The target was a glyoxalase from Planctobacterium marinum, or possibly one domain of it.

Target sequence: MATGPGRMTPMLNVRDIFKSLDFYQQALGFELVSPMEELIHFRWGIIAADGTEFMLSESECAPKLESHIDPLSDNSWSVNFYFYPANIEQLHETLVANQFQPTELKMTDYGMQEFSIQDPDGHLLSFGAESNA

Starting design, a 92-residue minibinder: GIEARKEGDIILMNVFTSSGRKIKVTQLARQGSSFLFEVGKYVSEEELEEVMEAIAEVLREFYPEYPRMRVNVLATMLDGREVVREFEVENN

In silico complex, binder last:
């Protein structure tokens, strides 16, 4: 038996789990993979897309996290969920068109295209792709 | 009236109520023959019943293969109360 910690799934504390579900579905194609009745009755669920899972847990005490204009430059965040989309340019265009207000898609000096969005509670999601690949 | 179309597994839907309002209905989840929808505006009880009847009509059209479908509808009433309405839709 392996002695490591096992698989990790982040648990996001959210103020309105139904708005969070709608956001993750519409922005990034996540879908509910835990039982629907647990979402409705316990305000808890697991969402998944492209092999990534988040747990969503609703709480009256869920904090509203700070809004960031350029989070990859200001370093004021404590957690940043970093994704590697297959087509970052198309994802960015879609997010702009659907009014998710992503940051500018920028070329970094370490060879990446990057941008960020924040979910309804301010959880920071960043996206990167190698610009020369 | 109803505007509805299916894009893959997701129903896109607007309900035009007898009161003259256009109400967007969002499919939040589907697991087999179980569906979760959210009503995008504050509604009266009468408007909510119209939305529920519209959902039933749309589901019978798009999913005639299911003999029975379970539906949960999330709504905010005009007084601000959040409600969940559960009902079944049958195909004959």
């Amino acid at each position: 038996m392996a002695t490591g910690p096992g698989r990790m799934t982040p648990m996001l504390n959210v103020r309105d789990i139904f708005k969070s579900l709608d956001f993750y579905q519409q922005a990034l194609g996540f879908e509910l993979v835990s039982p629907m009745e647990e979402l409705i009755h316990f305000r808890w669920g697991i969402i998944a897309a492209d092999g990534t899972e988040f747990m969503l847990s609703e709480s009256e005490c869920a904090p509203k996290l700070e809004s960031h204009i350029d989070p990859l430059s200001d370093n004021s965040w404590s957690v940043n969920f970093y994704f590697y989309p297959a087509n970052i340019e198309q994802l960015h265009e879609t997010l702009v068109a659907n009014q998710f207000q992503p940051t500018e898609l920028k070329m970094t000096d370490y060879g990446m295209q990057e941008f960020s969005i924040q979910d309804p509670d301010g959880h920071l999601l960043s996206f990167g792709a190698e610009s020369n690949a | 009236g109803i505007e509805a179309r299916k894009e893959g597994d997701i129903i896109l839907m607007n309900v035009f109520t007898s009161s003259g309002r256009k109400i967007k209905v969002t499919q939040l989840a589907r697991q087999g023959s179980s569906f979760l929808f959210e009503v995008g505006k504050y509604v009266s009880e009468e408007e909510l019943e119209e939305v529920m009847e519209a959902i039933a009509e749309v589901l019978r059209e798009f999913y005639p293969e299911y003999p029975r479908m379970r539906v949960n509808v999330l709504a905010t009433m005009l007084d601000g109360r959040e409600v969940v309405r559960e009902f079944e839709v049958e195909n004959n």

The site on the target combined helices and loops. The helices carried hydrophobic F18, L21, M36 and I40 along with polar D22, Q25 and Q26, and a loop ran from E31 through L32, V33 and S34 to P35. The binder faced this surface with its β-strands. All structures and changes in binding described here were computed, not measured. Each mutant was made from the best design so far, called the template.

The first mutant combined L12→Y, Q31→Y and N72→Y, and the predicted outcome for engagement of the target was an improvement. On binder strand 3, Q31 had hydrogen-bonded to the backbone of target S34 and M36; Y31 instead lay along the target loop from L32 to P35. On strand 5, Y72 kept the contact with target I40 and added M36, while position 12 made no steady contact either way. Broader aromatic packing may have helped, though no single edit could be credited. All three were carried forward.

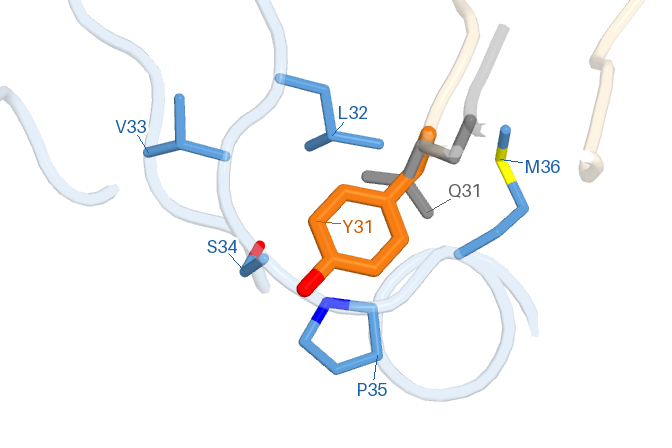
Binder edit Q31→Y beside target L32 to M36, with the old side chain in gray, the new one in orange and target residues in blue. In every panel, a dashed line is a polar contact in that particular model; the description keeps to bonds found in a majority of the models.

With F35→R on the binder, predicted affinity decreased sharply relative to the template. F35, on strand 4, had only grazed target M36, and arginine found no steady partner. So small a contact hardly explained the loss; the phenylalanine may instead have supported the binder's own fold.

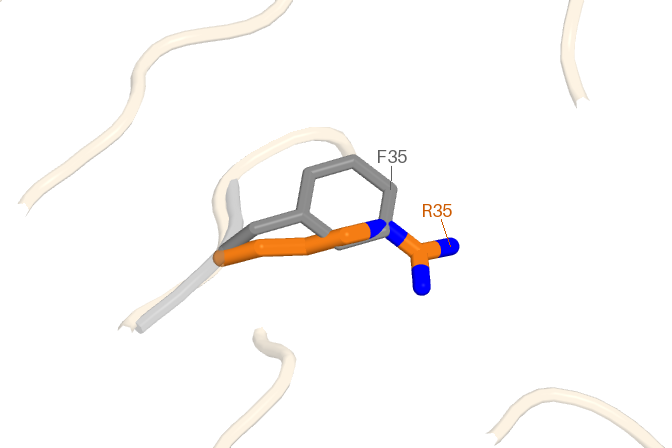
Binder edit F35→R, with the old binder laid onto the new pose and no target residue near enough to draw.

Next to the template, the mutant with L28→F and A29→M was predicted to bind far worse. On strand 3, F28 kept target F18 but lost D22, and position 29 moved from target L32 to F18, L21 and D22. The pose shifted: binder Q27 lost its backbone hydrogen bond to target Q25, and binder Y31 left target V33 and S34 for L21, Q25 and E31. The added bulk probably pushed the strand out of place.

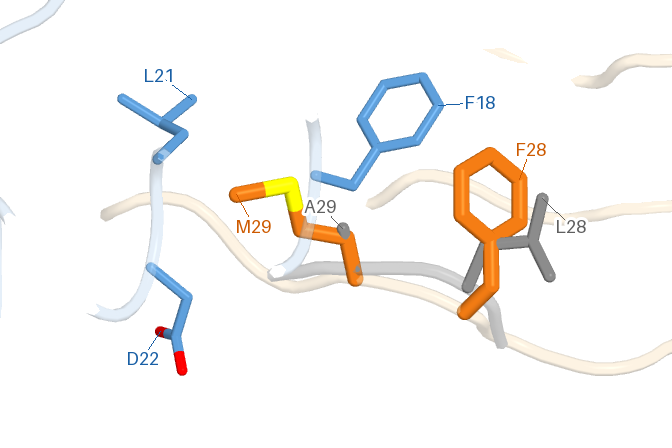
Binder edits L28→F and A29→M near target F18, L21 and D22, with the old binder laid onto the new pose.

The I10→H mutant and the template were predicted to bind about the same. On strand 2, isoleucine had rested against target Q25, whereas histidine hydrogen-bonded to both Q25 and E31. Such bonds compete with water, which may explain the even trade. The template kept I10.

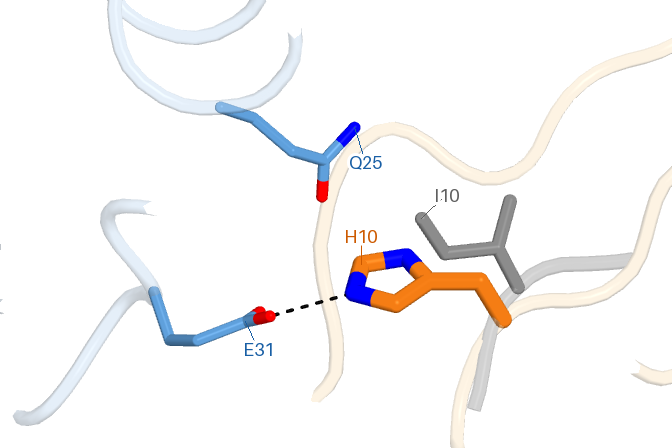
Binder edit I10→H beside target Q25 and E31.

The computed outcome of R30→E, F35→L and L74→I was a large loss. Binder R30 had brushed target L32 and M36, F35 had brushed M36, and L74 had leaned on target F18. The mutant could not be placed reliably on the target, so no contacts were available to separate the charge reversal from the two changes in hydrophobic shape.

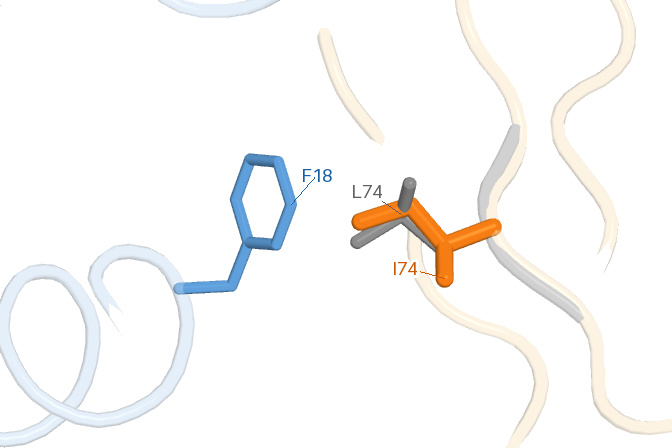
Binder edit L74→I near target F18, with the mutant laid onto the template's pose.

With Y12→L, L28→I and Y31→S on the binder, modelled affinity decreased. Position 12 still had no steady partner, and I28 met target F18 and D22 as leucine had. S31 exchanged the ring's broad loop coverage for a hydrogen bond to the backbone of target S34 and contact with M36. Binder E38 also came close to target D22, another negative charge. Both the thinner packing and the repulsion could have contributed.

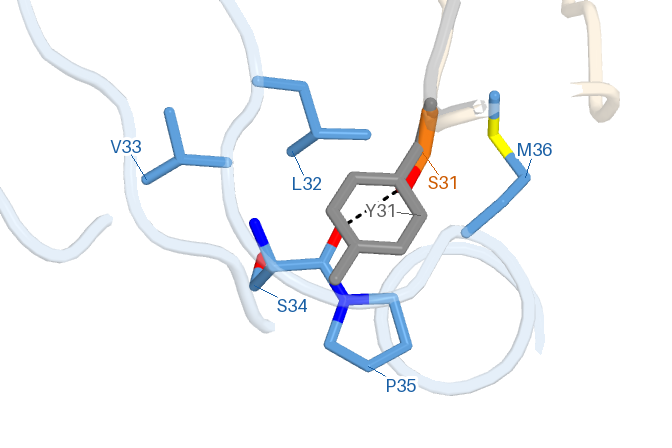
Binder edit Y31→S beside target L32 to M36.

Compared with the template, the Y31→I mutant was expected to bind worse. Isoleucine still reached target L32 and P35 but missed V33 and S34. This lone edit suggested that hydrophobicity was not enough here, and that the long, flat tyrosine covered the loop better than a short, branched side chain.

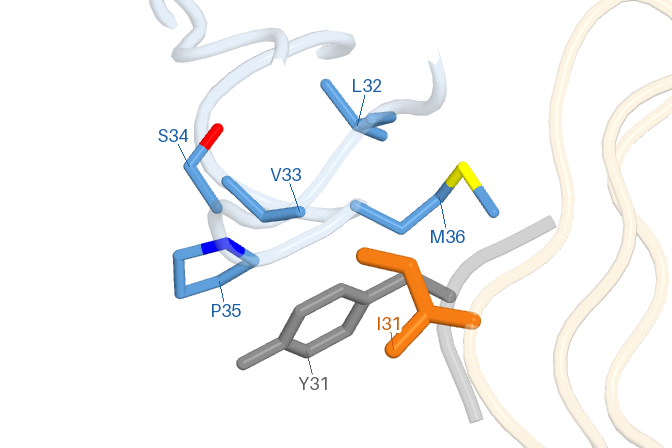
Binder edit Y31→I beside target L32 to M36.

The mutant carrying Q27→H and Y31→F was predicted to bind much more weakly than the template. Binder Q27 had made the backbone hydrogen bond to target Q25, and Y31 had covered the target loop, but the mutant had no trustworthy pose. Phenylalanine lacks only tyrosine's hydroxyl, yet the accompanying histidine prevented any conclusion about that group.

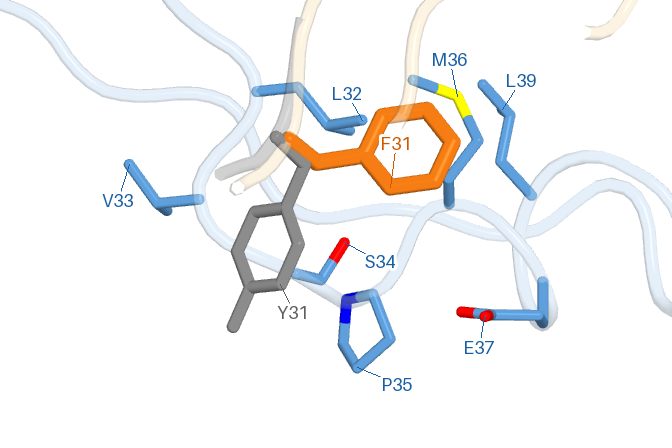
Binder edit Y31→F near target L32 to E37 and L39, with the mutant laid onto the template's pose.

For F35→R with L36→F, the predicted outcome was a large loss, and the binder's placement became uncertain. L36, on strand 4, had nestled against target F18 and M36, where a ring might have been too bulky. However, F35→R had already been very costly alone, so the effect of L36→F remained unknown.

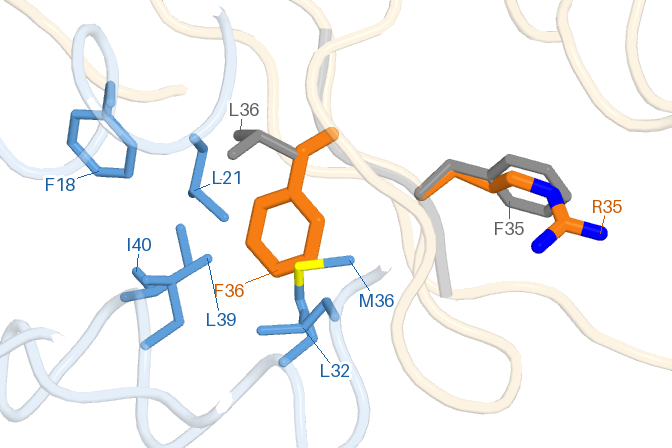
Binder edits F35→R and L36→F near target F18, L21, M36 and I40, with the mutant laid onto the template's pose.

With L74→H on the binder, predicted affinity increased. On strand 5, histidine lay against target F18 as leucine had, and binder V84 on strand 6 gained contact with target I40. The imidazole may have paired well with the phenyl ring, or allowed the neighbouring strand to settle closer. H74 joined the template.

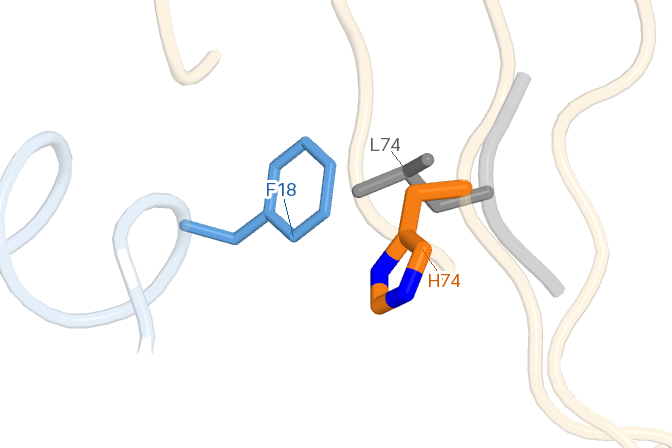
Binder edit L74→H beside target F18.

Next to this template, the F16→Y mutant was modelled as binding about equally well. Neither ring at this strand 2 position made steady contact with the target, so the added hydroxyl presumably had nothing there to engage. The edit was not kept.

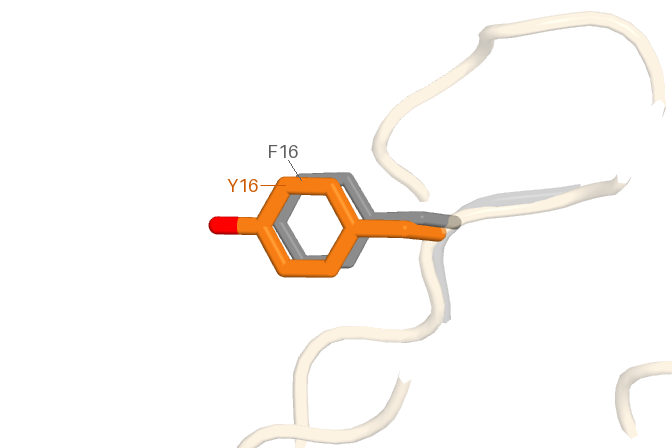
Binder edit F16→Y, with no target residue near enough to draw.

The mutant with A29→N and R30→L was predicted to bind far more weakly than the template. Binder A29 had sat against target L32 and M36, which R30 touched only lightly. No dependable pose emerged. A larger, polar asparagine plausibly fitted poorly against those hydrophobic residues, although the loss of the arginine could also have mattered.

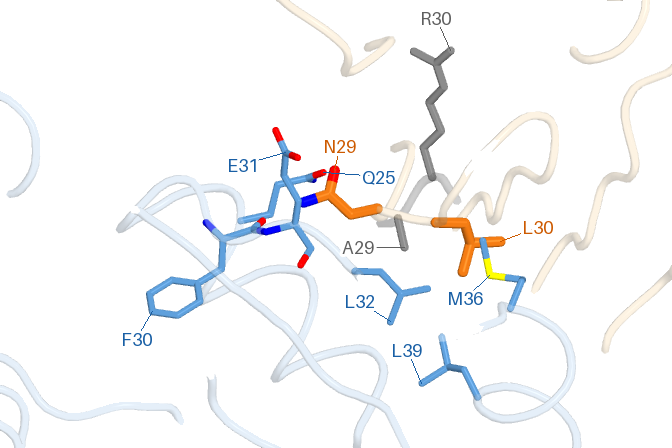
Binder edits A29→N and R30→L near target Q25, L32 and M36, with the mutant laid onto the template's pose.

The computed outcome of L28→I with G40→Y was an improvement. I28 preserved the contacts with target F18 and D22. In a binder loop, glycine had made no steady contact, whereas Y40 reached out to hydrogen-bond with target D22. A hydroxyl is a good partner for a carboxylate, making this bond the likelier explanation, but neither edit was tested alone. Both entered the template.

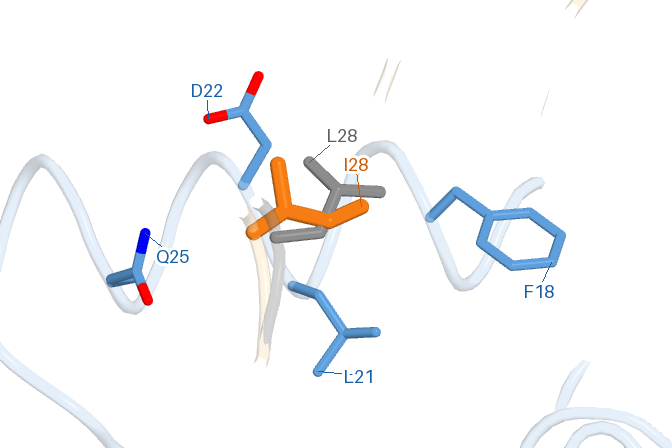
Binder edit L28→I beside target F18, L21, D22 and Q25.

With L36→V on the binder, predicted affinity fell steeply, and the complex could no longer be modelled with confidence. Leucine had spanned target F18 and M36. Valine suits a strand but is one carbon shorter, and it probably could not fill the space between them.

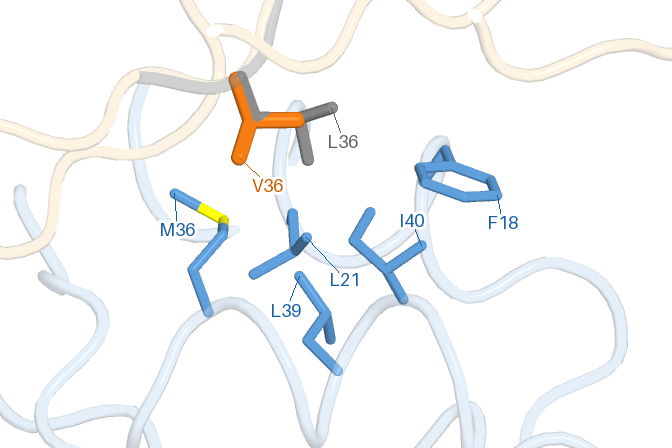
Binder edit L36→V near target F18, L21, M36, L39 and I40, with the mutant laid onto the template's pose.

Against the template, the mutant with I28→F, Y31→D and V84→L was expected to bind far worse. F28 added target L21 and L84 added target F18, while D31 left target V33, S34 and P35 to touch M36 and hydrogen-bond to its backbone. Other new contacts included a salt bridge from binder E82 to target K19. However, binder Y12 lost a hydrogen bond it had by then formed with target Q26, binder Q27 lost its bond to target Q25, and binder S34 came away from target M36. The gains apparently could not replace the original hold on the loop and helix.

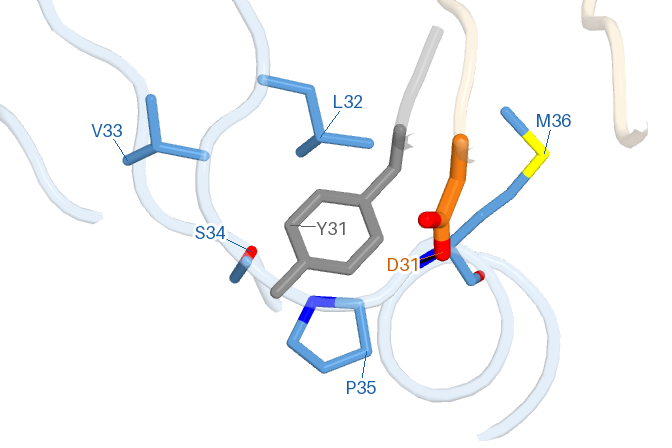
Binder edit Y31→D beside target L32 to M36.

The mutant combining I10→V, Y31→L and F35→L bound much more weakly than the template in the prediction. Each edit shrank a side chain: I10 had met target Q25, Y31 had covered target V33 to P35, and F35 had skimmed target M36. Reduced packing was a reasonable explanation, but without a reliable pose it could not be traced to one position.

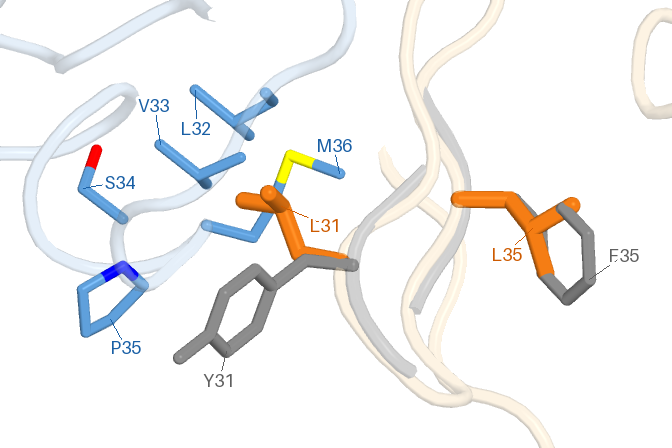
Binder edits Y31→L and F35→L near target L32 to M36, with the mutant laid onto the template's pose.

The predicted outcome of I10→M, R30→L and L36→E was a large loss, again with no credible placement. In the template, I10 had touched target Q25, R30 had grazed target L32 and M36, and L36 had packed against target F18 and M36. Burying a glutamate against that hydrophobic pair would probably be costly, though the other edits may have shared the blame.

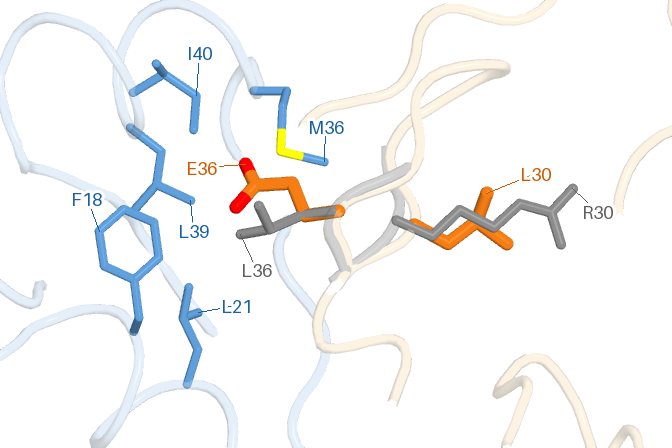
Binder edits L36→E and R30→L near target F18, L21, M36, L39 and I40, with the mutant laid onto the template's pose.

The best design overall carried L12→Y, L28→I, Q31→Y, G40→Y, N72→Y and L74→H. It was predicted to bind far better than the starting design, with a confidently modelled interface.

Final sequence: GIEARKEGDIIYMNVFTSSGRKIKVTQIARYGSSFLFEVYKYVSEEELEEVMEAIAEVLREFYPEYPRMRVYVHATMLDGREVVREFEVENN

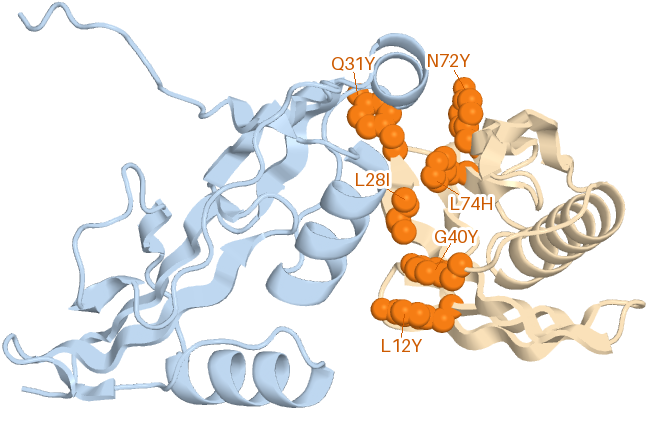
The whole final complex, with the target in pale blue, the binder in pale orange and side chains that differ from the start as orange spheres.

Taken together, the predictions favored a binder that covered target F18, M36 and I40 with closely sized side chains. On the binder, that meant leucine at 36, leucine or isoleucine at 28 and histidine at 74, supported by Y72 and V84. Tyrosine was the preferred residue at 31, lying along the target's V33 to P35 loop, with small A29 beside target L32. Hydrogen bonds completed the interface, from binder Y40 to target D22, binder Y12 to target Q26, and binder Q27, through a backbone bond, to target Q25.

The predictions disfavored shortening binder L36, exchanging Y31 for isoleucine, and putting arginine in place of F35, despite that residue's minimal contact. On the less certain evidence of combined edits, they also argued against other replacements at those three positions, a ring at 28, larger residues at 29 and the removal of R30. Extra contacts did not improve predicted binding when they came at the expense of the backbone bond to target Q25 and the coverage of the target loop.